# Antibody Fv design against a cupin domain-containing protein

Target, a cupin domain-containing protein from a candidate division WOR-3 bacterium: MKIKKIEEVKPEIPQMPGTKNVTIQWLFTKNDGAPHYAMRLFTIKPGGEIPVHSHTDMEHEILIIEGEAMMKDGISEVLVKRGDALLILPNEKHGFTNNSNIPFRFICVIPLLK

Starting Fv, numbered sequentially along each of VH and VL: VH: QVQLQESGPGLVKPSETLSLTCTVSGGSFSSGYFYLGWIRQPPGKGLEWIGSITTTGRTNYNPSLKSRVTISVDTSKNQFSLKMNSMTAADTAVYYCARSGVEKIYRGTYRRNLNFSYWGQGTLVTVSS VL: QSALTQPPSVSGAPGQRVAISCTGSSADPGSGNYIHWYQQLPRTAPKLLIYGNKYRPSGVPDRFSGSQSGTSASLVITGLQPEDEADYFCQSYDVNTKHWVFGTGTKVTVL

Modelled complex:
Amino acid sequence: MKIKKIEEVKPEIPQMPGTKNVTIQWLFTKNDGAPHYAMRLFTIKPGGEIPVHSHTDMEHEILIIEGEAMMKDGISEVLVKRGDALLILPNEKHGFTNNSNIPFRFICVIPLLK
Amino acid sequence: QVQLQESGPGLVKPSETLSLTCTVSGGSFSSGYFYLGWIRQPPGKGLEWIGSITTTGRTNYNPSLKSRVTISVDTSKNQFSLKMNSMTAADTAVYYCARSGVEKIYRGTYRRNLNFSYWGQGTLVTVSS
Amino acid sequence: QSALTQPPSVSGAPGQRVAISCTGSSADPGSGNYIHWYQQLPRTAPKLLIYGNKYRPSGVPDRFSGSQSGTSASLVITGLQPEDEADYFCQSYDVNTKHWVFGTGTKVTVL
């Protein structure tokens, strides 16, 4: 069993292009011995953005743990906030914009492919 | 039940400022999460987006008009407005206000659409000396 | 900027099929932006007809349909009726610039 305090996990800049004021923390992944899923923590600072994008081969299971942001899918937008859970299926477009004055943070679980 | 009504002068002199107001009924701005827009149509021509504003006051403008356009919202009156400076004959058009659609997801949470579901009847603005 | 091009006009006899294209000059439909369609009857405001490329709002007859492929979107009217004589506009929302873009418009004439 592994236990981590999120404040001790080093934030990184996401590799995905076009993010603005966004960090990712890899809480558990294959390098920790997780066989099936990676758990990640995203933080979007005020004014930050994850641009609209999609993935062909994985879903995202998301829990909002702090703040609020505009979730965008290209047809509509919805304000999501602490306590909201999101399921984003393969090929579904999604992005987030933090128009608020506080950090927006969410846990994102993805499958480990291959 | 959502209705929009443009109001303002039908005649503007060249170089003067157009000022229009849109009154929206059938839904509150303070409880809504939608886009409000101004769109114009010169006689016999197509639709041109002027700009948009959210109920929280964030604006975006057509780049070709941005230098002379201001859009504002008054949530207490369920109104939003357009000011366009330096009017010329080329600005003669029917001016529409419009609002995006909204769908309730659960109590207190709404999805706003990236299209205009509700339109005012339009008001003709003529720029003439 | 208007980046969505439509044919200026199309025509058909009652009962026929007509199609209206909407093509982005910067690949707006092909960049993942969705296309919405509006019908504007003479001397009236536009009315939302199709949204998200293919979905019909309540009250829109199923003879109106939409699709998207590559950099182009299409509105199809089957079983053309005299009341379908109107102007039709496509529209997108550019997720990068946050701009609302209308197409150039197509007049449908029923012969």

All structures and changes in binding described here are computed, not measured.

## Trial 1: VH L114Y

The VH L114Y variant, set against the starting design, is a stronger predicted binder. In CDR-H3, the leucine lies along target G74, I75, S76 and E77 and forms a backbone-to-backbone hydrogen bond with I75. Tyrosine keeps all of this and adds a hydrogen bond to E77, although VL V95 loses its packing against target V52. The gain plausibly comes from pairing a broad ring with a hydroxyl suited to a carboxylate. This variant becomes the parent sequence.

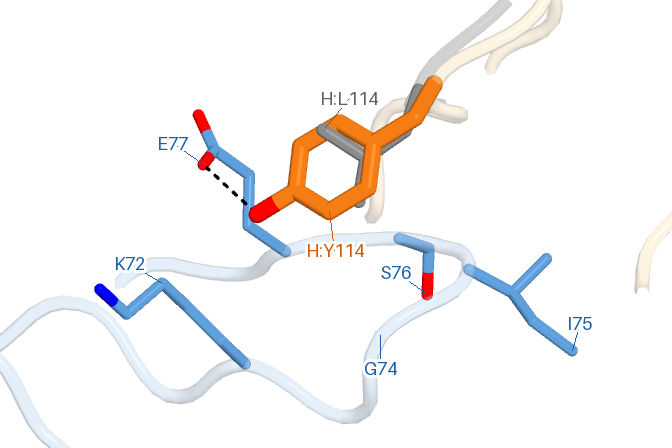
VH L114Y beside target K72 and G74 to E77, with the old side chain gray, the new one orange and target residues blue. Each close-up shows one of several predicted models, with close polar atoms joined by dashes; a bond that most other predictions lack is treated as absent in the text.

## Trial 2: VH R112I

Following VH R112I, the Fv is predicted to bind about as strongly as before. This CDR-H3 arginine meets target E77 through a backbone hydrogen bond, packing and a salt bridge. Isoleucine retains the first two. Meanwhile, VH Y33 gains a hydrogen bond to E77 and VH R111 packs against target V78, which may offset the lost charge pair. The parent sequence keeps R112.

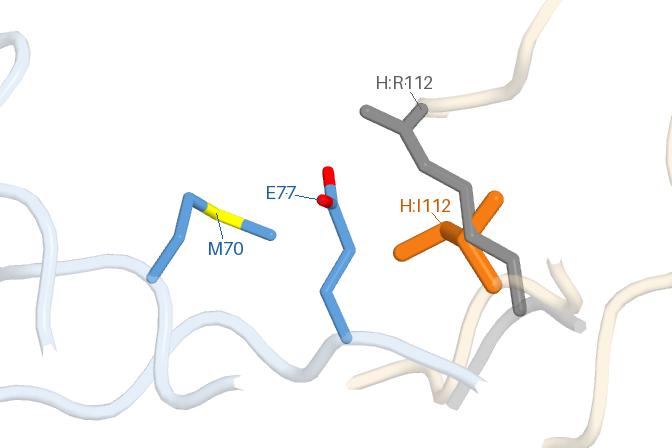
VH R112I with target M70 and E77.

## Trial 3: VH R111D and Y114I

With VH R111D and Y114I together, the Fv falls far short of the parent sequence in predicted binding. In the parent, R111 packs against target S76 and hydrogen-bonds to it, while Y114 covers target G74 to E77. The variant has no reliable pose, so its contacts cannot be read. An aspartate near the acidic E77 could be unfavorable, as could losing the tyrosine ring and hydroxyl, but the two effects cannot be separated. Neither replacement is kept.

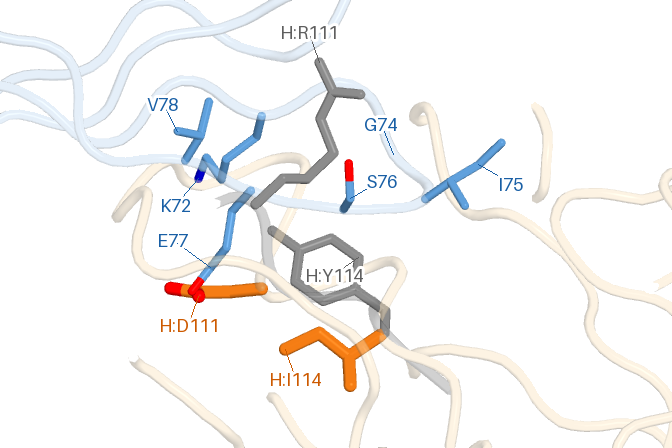
VH R111D and Y114I laid onto the parent's pose, near target K72 and G74 to V78.

## Trial 4: VH T109I and VL V95L

For predicted binding, the combination of VH T109I and VL V95L is beneficial. VH T109, in CDR-H3, only grazes target V78, L79 and K81, and isoleucine grazes just V78. In CDR-L3, VL V95 has marginal contact with target K72, whereas the longer leucine packs against target V52 and G74. Elsewhere, VH Y33 gains packing on target L79, and VH Y106 loses its hydrogen bond and packing with target D84.

Leucine's extra nonpolar reach is a plausible explanation, but neither replacement is tested alone, so the credit belongs to the pair. Both enter the parent sequence.

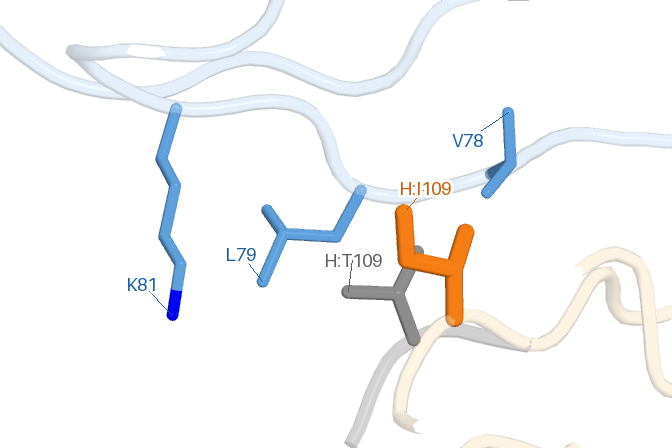
VH T109I with target V78, L79 and K81.

## Trial 5: VH R112N

The prediction for VH R112N is strongly affinity-reducing. Arginine's backbone bond, packing and salt bridge with target E77 give way to a complex that cannot be placed with confidence. Lost charge alone is an unlikely cause, since isoleucine is tolerated in trial 2. Asparagine, short and polar, may lack the nonpolar surface that the other two offer, or may be less suited to holding the backbone against the target strand. The replacement is discarded.

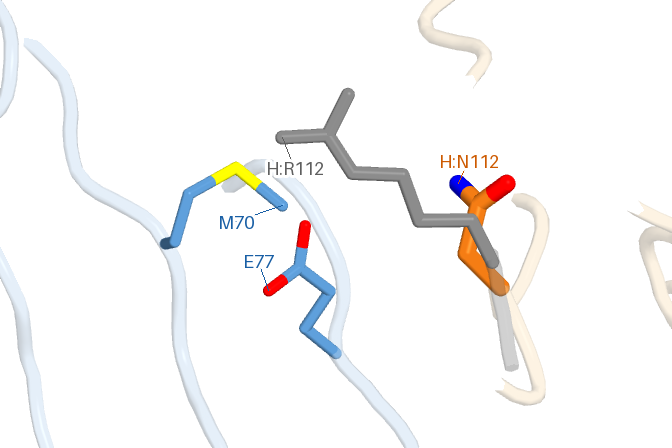
VH R112N with target M70 and E77.

## Trial 6: VH Y110S

One would expect the VH Y110S variant to bind about as tightly as the parent sequence. This CDR-H3 tyrosine only brushes target E77, V78 and L79, and serine still brushes the first two, suggesting that the ring contributes little directly. VH Y33 gains packing on target V78 and a hydrogen bond to the L79 backbone, and VL K98 forms a salt bridge with target E49, without net benefit. Y110 stays.

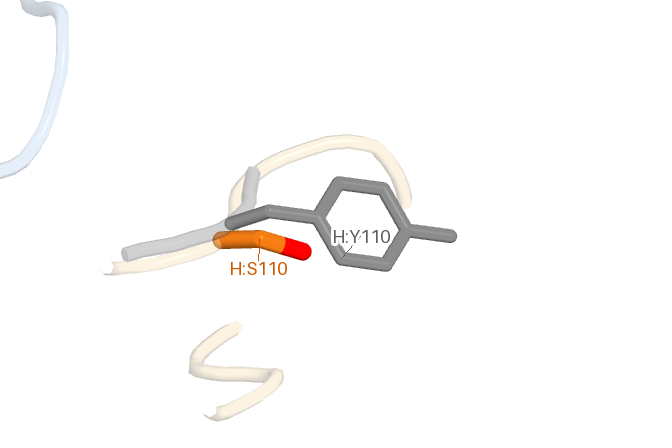
VH Y110S, with no target residue close enough to be drawn.

## Trial 7: VH Y33G

The VH Y33G variant, set against the parent sequence, is a roughly equivalent binder in the model. The CDR-H1 tyrosine packs against target L79, while glycine makes no lasting contact. VL L95 also loses its packing on target G74. However, VH Y106 regains its hydrogen bond and packing with target D84, and VH R111 packs against V78, so CDR-H3 may be compensating. The parent sequence is unchanged.

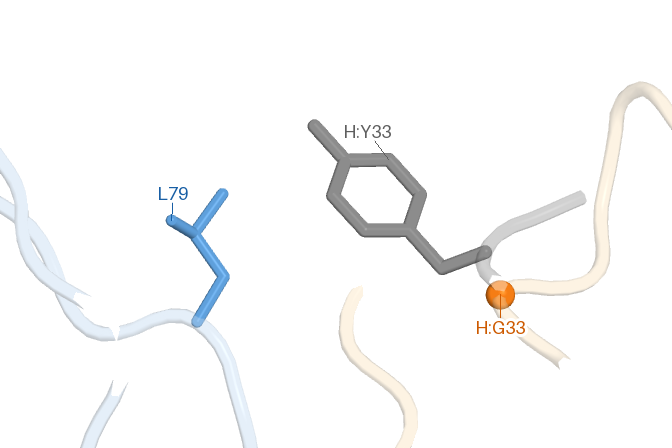
VH Y33G with target L79.

## Trial 8: VH Y110F

After VH Y110F, predicted binding is about as strong as before. Phenylalanine keeps the same faint contacts with target E77, V78 and L79. The tyrosine hydroxyl has no hydrogen-bond partner on the target, which probably explains why removing it matters little. The replacement is not carried forward.

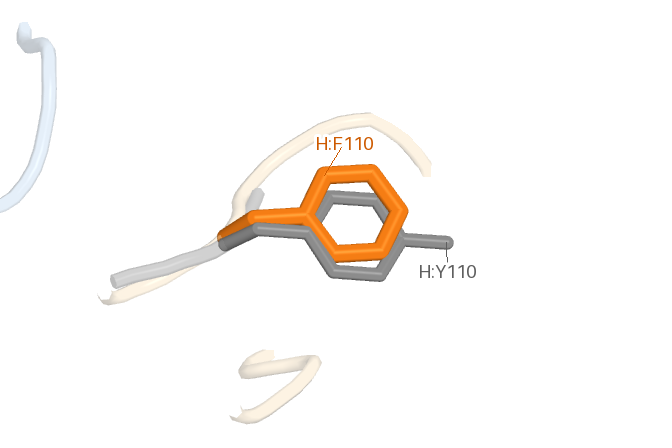
VH Y110F, shown without target residues because none lies near enough.

## Trial 9: VH N113T

With VH N113T, the Fv performs much like the parent sequence in the prediction. Although this CDR-H3 position lies between two residues that bond to the target backbone, both asparagine and threonine merely skim target I75 and S76. Exchanging one small polar side chain for another appears to change little here. N113 remains.

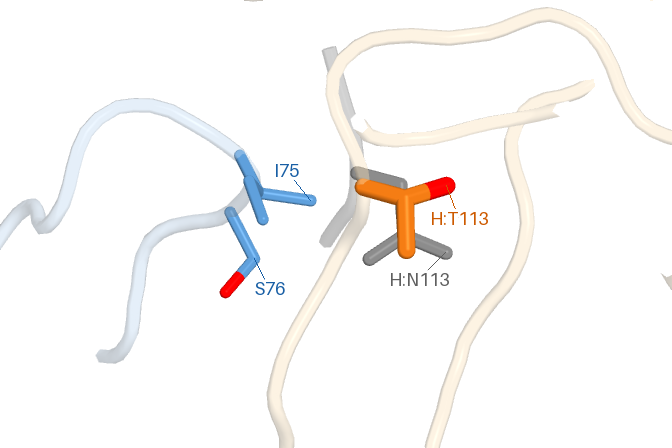
VH N113T with target I75 and S76.

## Trial 10: VH Y114S

For predicted binding, VH Y114S is very harmful. Tyrosine packs along target G74 to E77 and hydrogen-bonds to both the I75 backbone and E77; with serine, no dependable pose emerges. Serine has a hydroxyl too, but is probably too short to reach the same partner or cover this stretch, which suggests that bulk matters. The parent sequence keeps Y114.

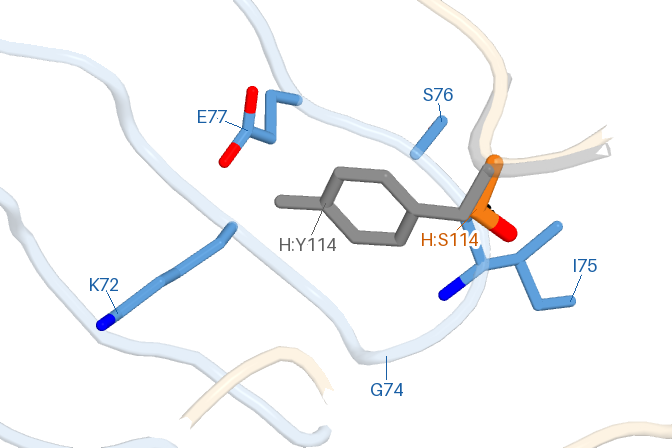
VH Y114S with target K72 and G74 to E77.

## Trial 11: VH Y114L

The reversion VH Y114L is predicted to be affinity-reducing. Leucine preserves the packing along target G74 to E77 and the backbone bond to I75, but cannot make tyrosine's hydrogen bond to E77. VH R112 also stops packing against E77. New contacts, VH R111 with target V78 and VL K98 with target E49, do not make up the difference. Together with trials 1 and 10, this suggests that bulk supports the pose and a well-placed hydroxyl improves on it. Y114 is retained.

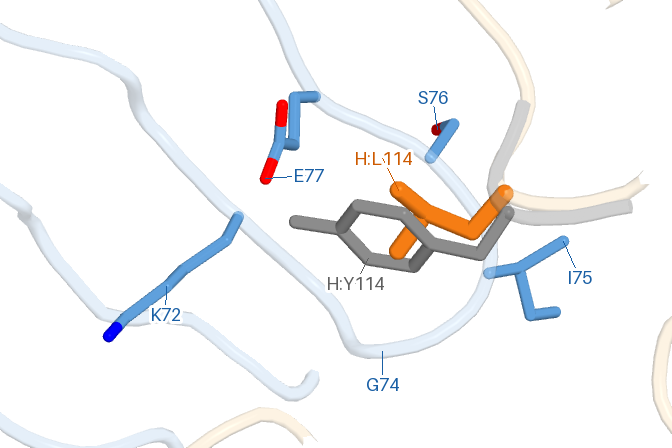
VH Y114L with target K72 and G74 to E77.

## Trial 12: VH Y110I

One would expect the VH Y110I variant to bind more weakly than the parent sequence. Isoleucine lightly touches target E77 and V78 and loses tyrosine's faint contact with L79, while VH R111 gains packing on V78. These contacts do not explain the decline, since serine makes the same light touches without penalty. Isoleucine's branching next to the backbone might disturb the loop, but that is conjecture. The replacement is dropped.

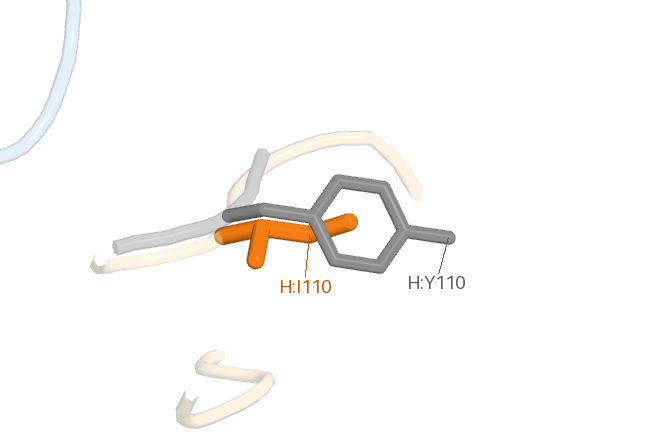
VH Y110I, with no target residue within drawing range.

## Trial 13: VH Y35M

The VH Y35M variant, set against the parent sequence, is a weaker predicted binder. In CDR-H1, Y35 packs against target E77 and hydrogen-bonds to it, whereas methionine holds no steady contact with the target. Its flexible thioether side chain has no hydroxyl to offer the carboxylate, which likely accounts for the loss. Y35 stays.

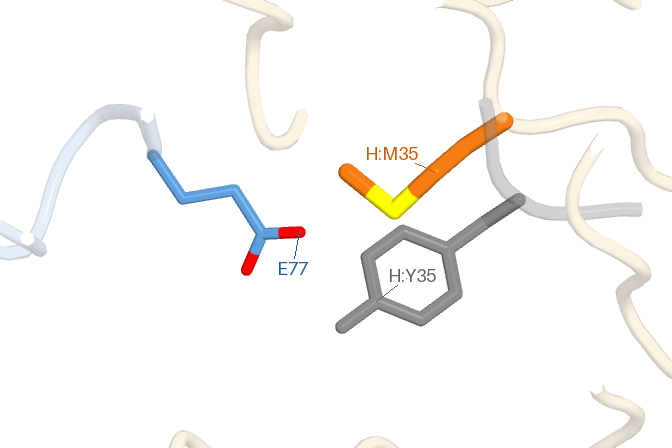
VH Y35M with target E77.

## Trial 14: VH R112I

Following VH R112I, now on a parent sequence carrying VH T109I and VL V95L, the Fv is predicted to bind more strongly. As in trial 2, isoleucine gives up the salt bridge to target E77 but keeps the backbone bond and packing, while VH Y33 gains a hydrogen bond to E77 and VH R111 packs against target V78. This time VL K98 also forms a salt bridge with target E49, and VH Y33 loses its packing on L79.

The differing outcomes suggest that the surrounding sequence matters. The E49 bridge may help, but it also appears in trials 6 and 11 without an overall gain. The replacement is kept.

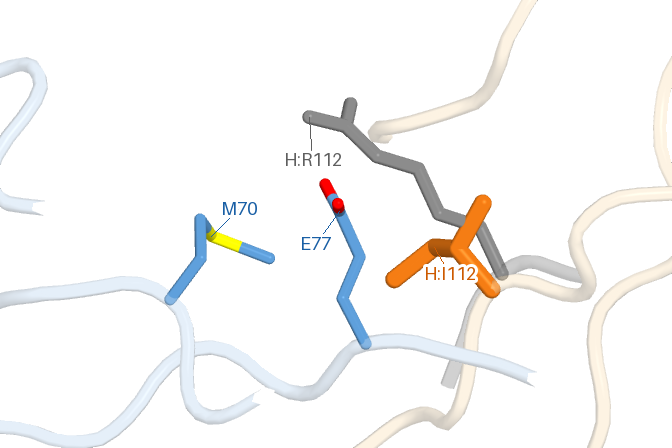
VH R112I with target M70 and E77.

## The resulting design

The best design overall carries VH T109I, R112I and L114Y with VL V95L. Its interface is confidently modelled, and its predicted binding is far better than that of the starting Fv.

Final sequence: VH: QVQLQESGPGLVKPSETLSLTCTVSGGSFSSGYFYLGWIRQPPGKGLEWIGSITTTGRTNYNPSLKSRVTISVDTSKNQFSLKMNSMTAADTAVYYCARSGVEKIYRGIYRINYNFSYWGQGTLVTVSS VL: QSALTQPPSVSGAPGQRVAISCTGSSADPGSGNYIHWYQQLPRTAPKLLIYGNKYRPSGVPDRFSGSQSGTSASLVITGLQPEDEADYFCQSYDLNTKHWVFGTGTKVTVL

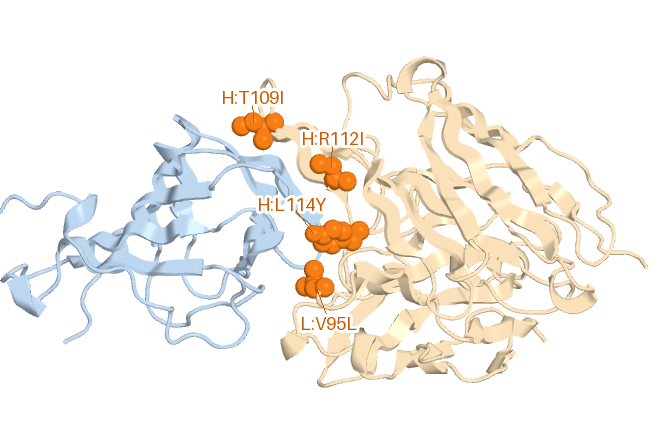
The whole final complex, with the target pale blue, the Fv pale orange and side chains that differ from the start as orange spheres.

## What this target wants from a binder

The predictions favor a CDR-H3 lying along target G74 to V78, with backbone hydrogen bonds from VH 114 to I75 and from VH 112 to E77. Target E77 is the focal point, and tyrosines at VH 35 and 114 suit it by combining packing with hydrogen bonding. VH 112 does not need a positive charge: isoleucine serves at least as well as arginine.

Around this core, VH R111 engages target S76 and V78, VL Y34 packs against target G74, I75 and K93, and VL L95 covers target V52 and G74. Leucine there is supported only together with VH I109, and VL Y34 is never varied. VH 33, 110 and 113 appear more forgiving, although isoleucine at 110 is disfavored.

The predictions argue against serine or leucine at VH 114, asparagine at VH 112, methionine at VH 35, and the pairing of VH D111 with I114.